Interviewer: The target is an EthD family reductase from Actinomycetota, with this sequence: MIKTVTLLARRPDLTSEQFHDHWKNVHAPLVLAMSRVRRYVQCRPLVVPGREAPCDGVAEVWYDSVEDFLATADSPEYERLLDDEKNFMGAKTQDSVFVIVEEDEILAG

The starting minibinder is: QSWAEMTREEKIRAFFLEFYKQMLAFYQGLLAQYEADENGDQETIEMLKNLIRKAKARIKALQ

A model of the two together, with the target as the first chain:
């Protein structure tokens, strides 16, 4: 089982509401069209007074294997997903954050 | 060009360019592992070659 983790930044011409609406209602169906995705979670950072969140969202996507991710990445569905990113994603920094990980479950919850 | 001097469009372009460069490096590293493995799966090798070609095309389009 592997997971991709992406830190998302809102396109600066969108409000927070517009960003999250697009992400949940337009972008998420494109993820769900990829038949090898096992689990998909959209994380909204908690915002507190006096602290700017480091991102506007965290996307977590699970696959059974690296090969399942690669087959997904090599699909027309993934091309549509990538093409939609410019419609709602921007950059808070010049560094992109995208990692592909294996999980070590230290405590089952 | 410093980040502060960039337009919004330049920042978005730079962000996605970096993303595709990271993906290209990941695919190239995996391909090297699969090709070095005497039992490496040929279907996976072909997928990685296609992904490398596509990532390079995305990078070129953003330059």
């Amino acid at each position: 089982m592997i997971k991709t983790v992406t830190l998302l930044a809102r396109r600066p011409d969108l409000t927070s509401e517009q960003f999250h609406d697009h992400w949940k209602n337009v972008h998420a169906p494109l993820v769900l069209a990829m038949s090898r995705v096992r689990r998909y979670v959209q994380c909204r950072p908690l915002v507190v007074p006096g602290r700017e969140a480091p991102c506007d969202g965290v996307a977590e996507v699970w696959y059974d294997s690296v090969e399942d991710f690669l087959a997904t990445a090599d699909s027309p569905e993934y091309e549509r997903l990538l093409d939609d990113e410019k419609n709602f994603m921007g950059a808070k920094t010049q560094d992109s954050v995208f990692v592909i990980v294996e999980e070590d479950e230290i405590l089952a919850g | 060009q410093s980040w502060a001097e960039m337009t919004r469009e330049e920042k978005i372009r730079a962000f996605f360019l970096e993303f595709y460069k990271q993906m290209l490096a990941f695919y190239q590293g995996l391909l090297a592992q699969y090709e070095a493995d005497e039992n490496g799966d040929q279907e996976t090798i072909e997928m990685l070659k296609n992904l490398i070609r596509k990532a390079k095309a995305r990078i070129k389009a953003l330059q």

Designer: All structures and binding effects here come from computational prediction, not laboratory measurement.

Interviewer: What do F16R, F19K and Q22N do to the binder?

Designer: Computed binding goes up, making this the running best. Lys19 trades packing on target Phe98 for a salt bridge with target Glu85, a plausible source of the gain. Arg16 keeps only target Lys86 of its two partners, and Asn22 hardly touches the target.

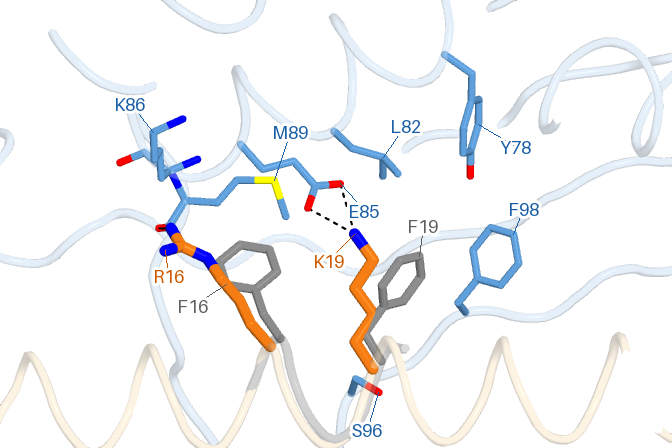
F19K and F16R near target Glu85, Lys86 and Phe98, with old side chains gray, new ones orange and target residues blue. Throughout, dashed lines are the polar contacts of just the one model drawn; the text follows the consensus of the predictions, so the two can differ.

Interviewer: What about I12V, R16F and L51M?

Designer: They bring a large predicted loss. The shorter Val12 loosens its hold on target Gly90. Yet Phe16 adds packing and Met51 keeps leucine's partners, so the contacts explain little.

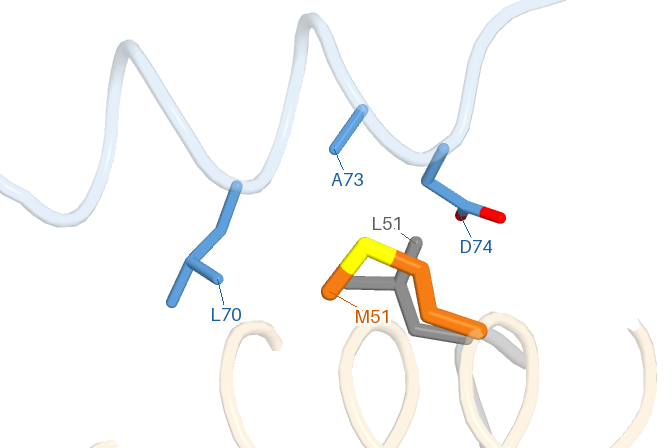
L51M beside target Leu70, Ala73 and Asp74.

Interviewer: And R16Q, Y34N and M47V?

Designer: This variant underperforms in silico. Gln16 only grazes target Lys86, Asn34 loses the hydrogen bond to target Glu67, and Val47 swaps target Ala71 for Asp74. Shorter side chains may lack the reach.

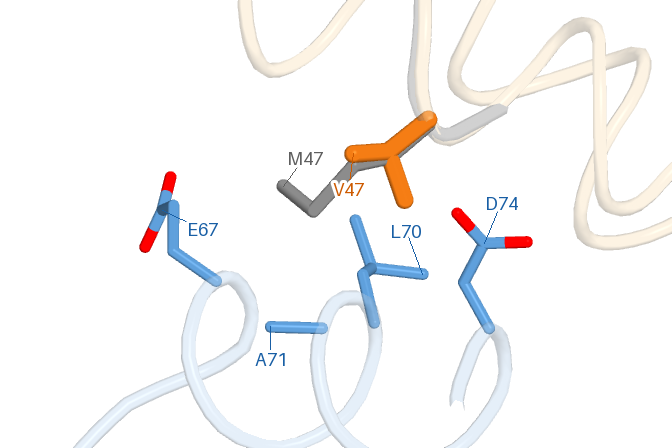
M47V near target Leu70, Ala71 and Asp74.

Interviewer: How do F15L, Y20Q, F26Y and L30I fare?

Designer: Computed binding goes down sharply. Leu15 retains target Ala91 but loses Asp95 and Ser96, while Ile30 moves from target Leu70 to Val66. That may outweigh Tyr26's new hydrogen bond to the backbone of target Ile100. Position 20 makes little contact either way.

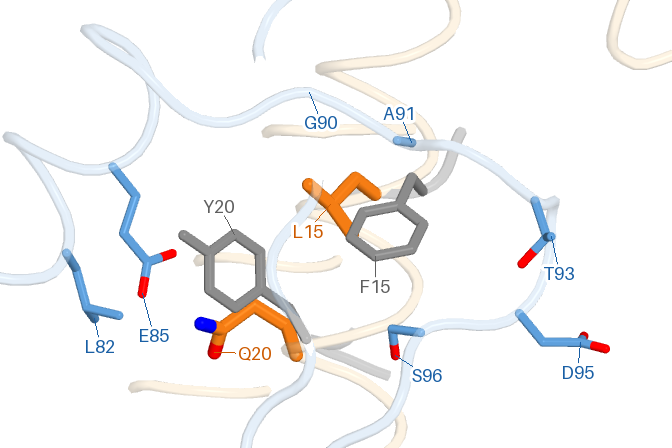
F15L and Y20Q with target Leu82, Ala91, Asp95 and Ser96.

Interviewer: What follows from E18Y, K19R, L30I and L51I?

Designer: A large predicted loss. Arg19 preserves the salt bridge and Ile51 the packing. However, Tyr18 gives up the hydrogen bond to target Ser96's backbone, and Ile30 leaves target Leu70 without finding another partner.

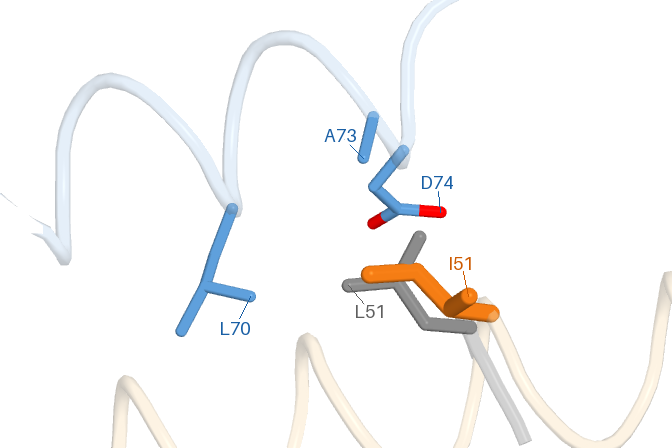
L51I next to target Leu70, Ala73 and Asp74.

Interviewer: Suppose E18Y and L51I come with L30K?

Designer: Computed binding goes down against the running best. The hydrogen bond from position 18 disappears again, and Lys30 merely brushes target Val66. A charged side chain probably substitutes poorly for leucine against target Leu70.

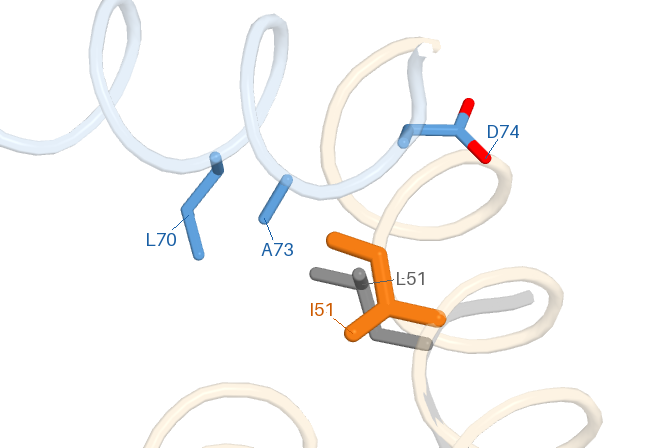
L51I with target Leu70, Ala73 and Asp74.

Interviewer: What happens with R8M, I12E and K19P?

Designer: The variant underperforms badly in silico, and the binder shifts position. Met8 loses target Pro12, and Glu12 approaches the like-charged target Asp83. Pro19 removes the salt bridge with target Glu85 and, lacking a backbone NH, may distort the first helix.

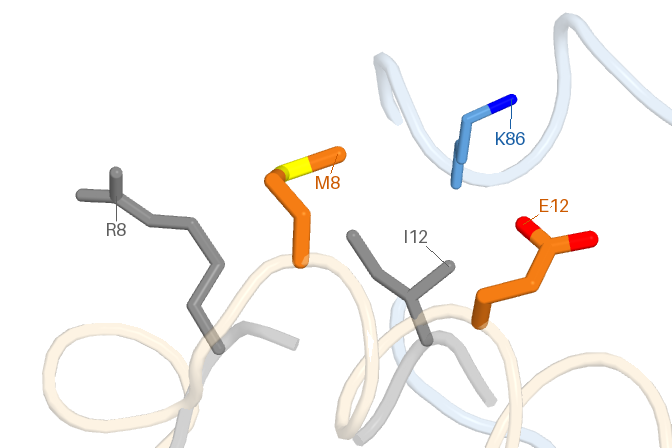
I12E and R8M with target Lys86, the old binder overlaid on the new pose.

Interviewer: And E18S, M23Y and N50R?

Designer: Computed binding is about level, so the running best stays. Ser18 keeps its hydrogen bond without placing a negative charge beside target Asp95. Tyr23 adds a hydrogen bond to target Tyr78, and Arg50 turns a hydrogen bond with target Asp74 into a salt bridge. The contacts don't explain why this brings no gain.

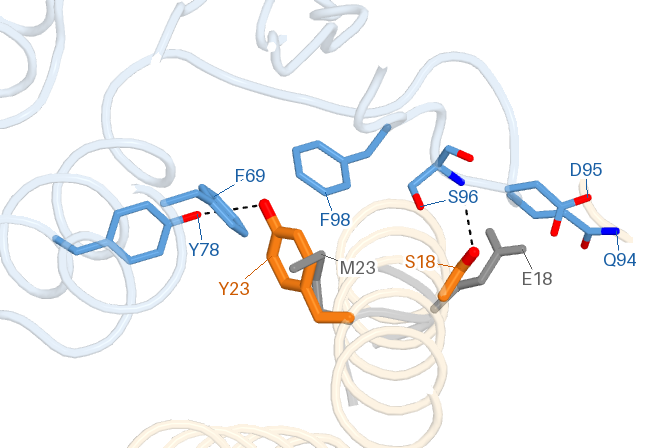
E18S and M23Y near target Tyr78, Asp95, Ser96 and Phe98.

Interviewer: How about K11N, K19A, M47T and K54R?

Designer: That is a predicted loss. Ala19 cannot pair with target Glu85, and Thr47 loses target Ala71. Asn11's hydrogen bond to target Ala91's backbone and Arg54's extra salt bridge with target Glu79 apparently don't compensate.

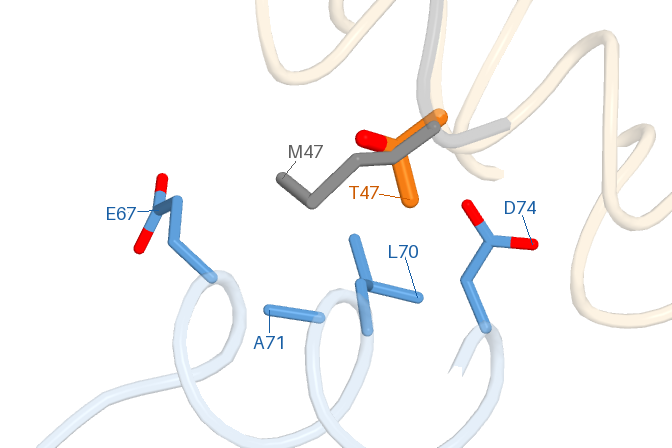
M47T near target Leu70, Ala71 and Asp74.

Interviewer: What do W3L, R8Q and R16L give?

Designer: Computed binding goes down. Leu3, smaller than tryptophan, holds target Thr93 and Gln94 but releases Ala91. Leu16 scarcely reaches target Lys86, although Gln8 adds packing on target Asp13.

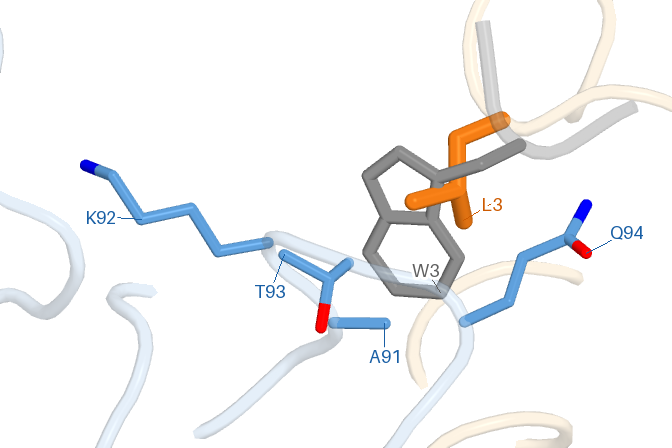
W3L near target Ala91, Thr93 and Gln94, the old binder overlaid on the new pose.

Interviewer: And R8E, L30V, T44S and N50Y?

Designer: The predicted loss is large. Glu8 still meets target Pro12 and Ser44 stays peripheral, but Val30 loses target Leu70. Tyr50 replaces a hydrogen bond to target Asp74 with packing, and binder Lys54's salt bridge there vanishes, possibly leaving that acid poorly satisfied.

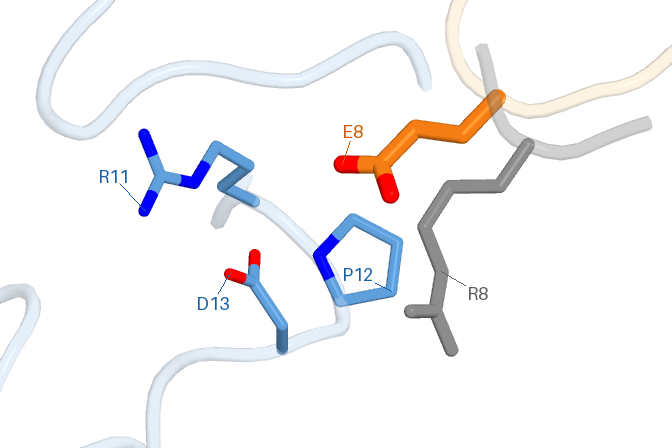
R8E beside target Arg11, Pro12 and Asp13.

Interviewer: What comes of R8I, I12W, F15Y and Y27M?

Designer: It roughly ties the running best in silico and isn't kept. Ile8 stays on target Pro12, and bulky Trp12 spreads over target Glu85, Lys86, Met89 and Gly90. Tyr15 drops target Asp95 and Met27 loses target Leu70, so the effects may cancel.

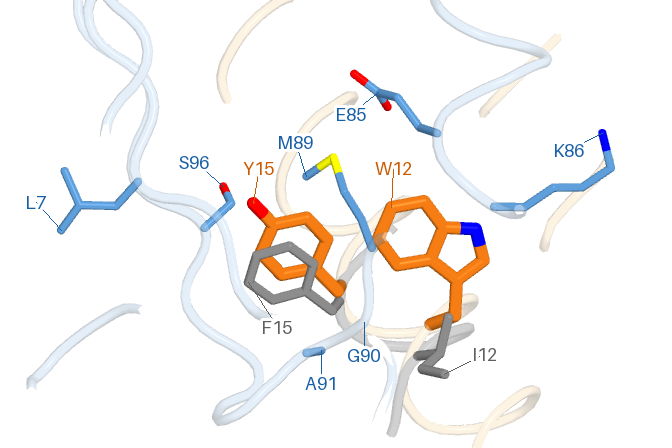
F15Y and I12W with target Glu85, Lys86, Met89, Gly90 and Ala91.

Interviewer: What about I12M, F15Y, Y20Q and Y34W?

Designer: Computed binding is essentially unchanged, so nothing carries forward. Met12 adds target Met89, Gln20 makes no lasting contact, and Trp34 packs on target Glu67 instead of hydrogen bonding. Tyr15 again holds target Ala91 and Ser96, suggesting either ring fits.

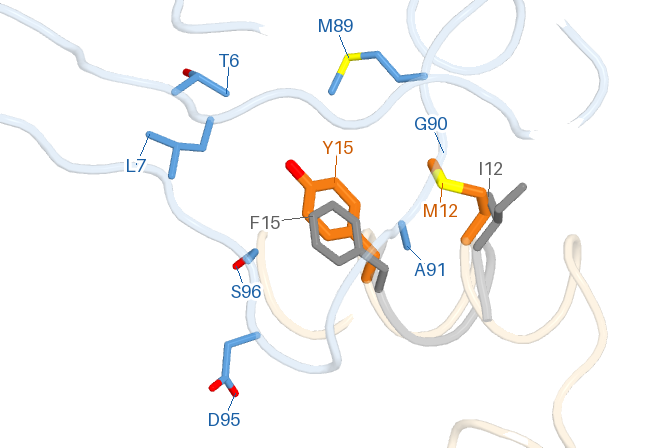
F15Y and I12M near target Met89, Gly90, Ala91 and Ser96.

Interviewer: How do W3S, L30V, T44Q and L51M fare?

Designer: They underperform heavily in silico. The binder has no reliable placement, so new contacts can't be read. Shrinking Trp3 and Leu30 together may remove too much packing.

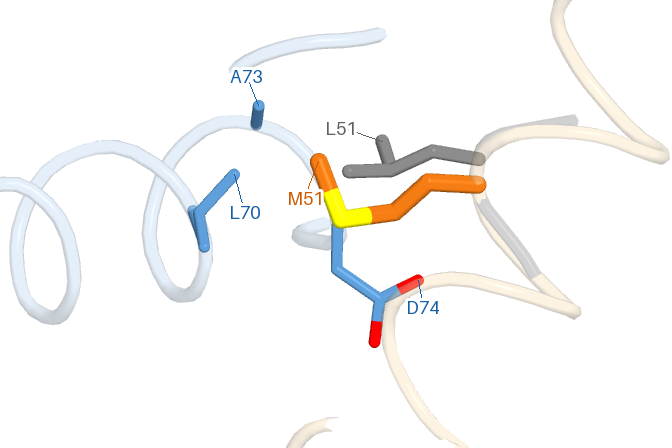
L51M with target Leu70, Ala73 and Asp74.

Interviewer: And R8K, I12P, R16H and R58K?

Designer: Computed binding goes down steeply. Lys8 largely leaves target Pro12, while His16 adds target Glu85. Lys58 keeps the salt bridge to target Glu79 but loses Asp83 and Leu82. The proline at binder position 12 may also strain its helix.

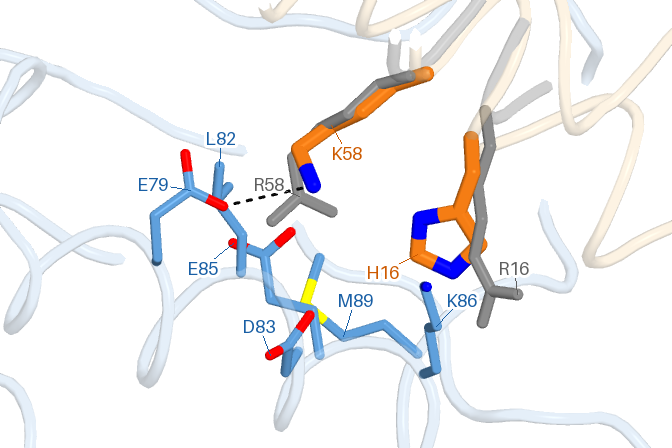
R58K and R16H near target Glu79, Asp83, Glu85 and Lys86.

Interviewer: What do I12D, T44V, L51N and R58K do?

Designer: This variant outperforms in silico and becomes the running best. Asn51 trades nonpolar packing for a hydrogen bond to target Leu70's backbone. Asp12 moves from target Gly90 to the oppositely charged Lys86, Val44 packs on target Glu67, and Lys58 again pairs only with target Glu79. The binder shifts, releasing Trp3's contacts while Phe15 gains target Glu85 and Met89, so no single mutation can take the credit.

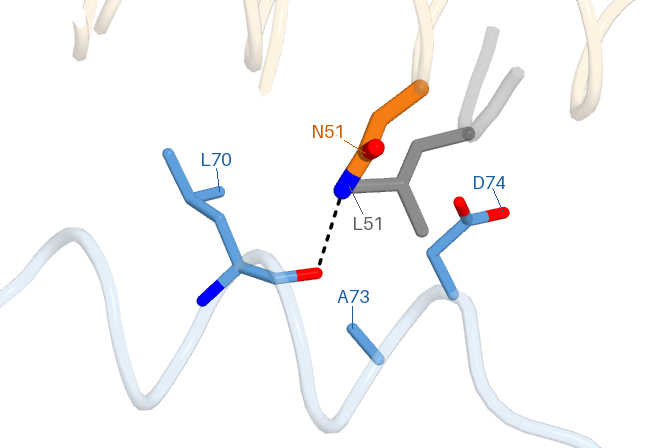
L51N beside target Leu70, Ala73 and Asp74.

Interviewer: Which design is best overall?

Designer: That one, carrying F16R, F19K, Q22N, I12D, T44V, L51N and R58K. Its interface is confidently modelled, and its predicted binding is far better than the starting design's: QSWAEMTREEKDRAFRLEKYKNMLAFYQGLLAQYEADENGDQEVIEMLKNNIRKAKAKIKALQ

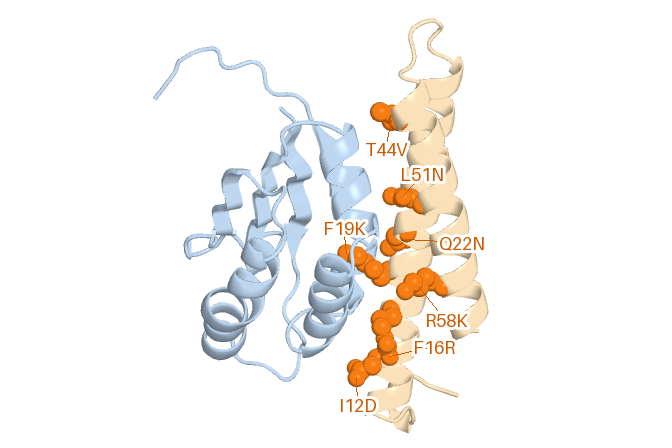
The final complex, target pale blue and binder pale orange, with side chains that differ from the start as orange spheres.

Interviewer: What does this target want from a binder?

Designer: The predictions favor nonpolar packing supported by polar partners, though every mutation came in a group. In the final model, binder Phe15 lies against target Met89 and Ala91, and Phe26 against target Phe69, Phe98 and Ile100. Binder Tyr27, Met47 and Leu48 surround target Leu70.

The target's acids suit positive charges: binder Lys19 pairs with Glu85, Lys54 with Asp74, and Lys58 with Glu79. Binder asparagines 22, 50 and 51 hydrogen bond to target Gln94, Asp74 and Leu70's backbone, respectively.

The predictions argue against prolines in the first helix and losing the ring at binder position 15. Every variant replacing binder Lys19, Arg16 or Leu30 also fared worse, although the last two have no clear contact in the final pose.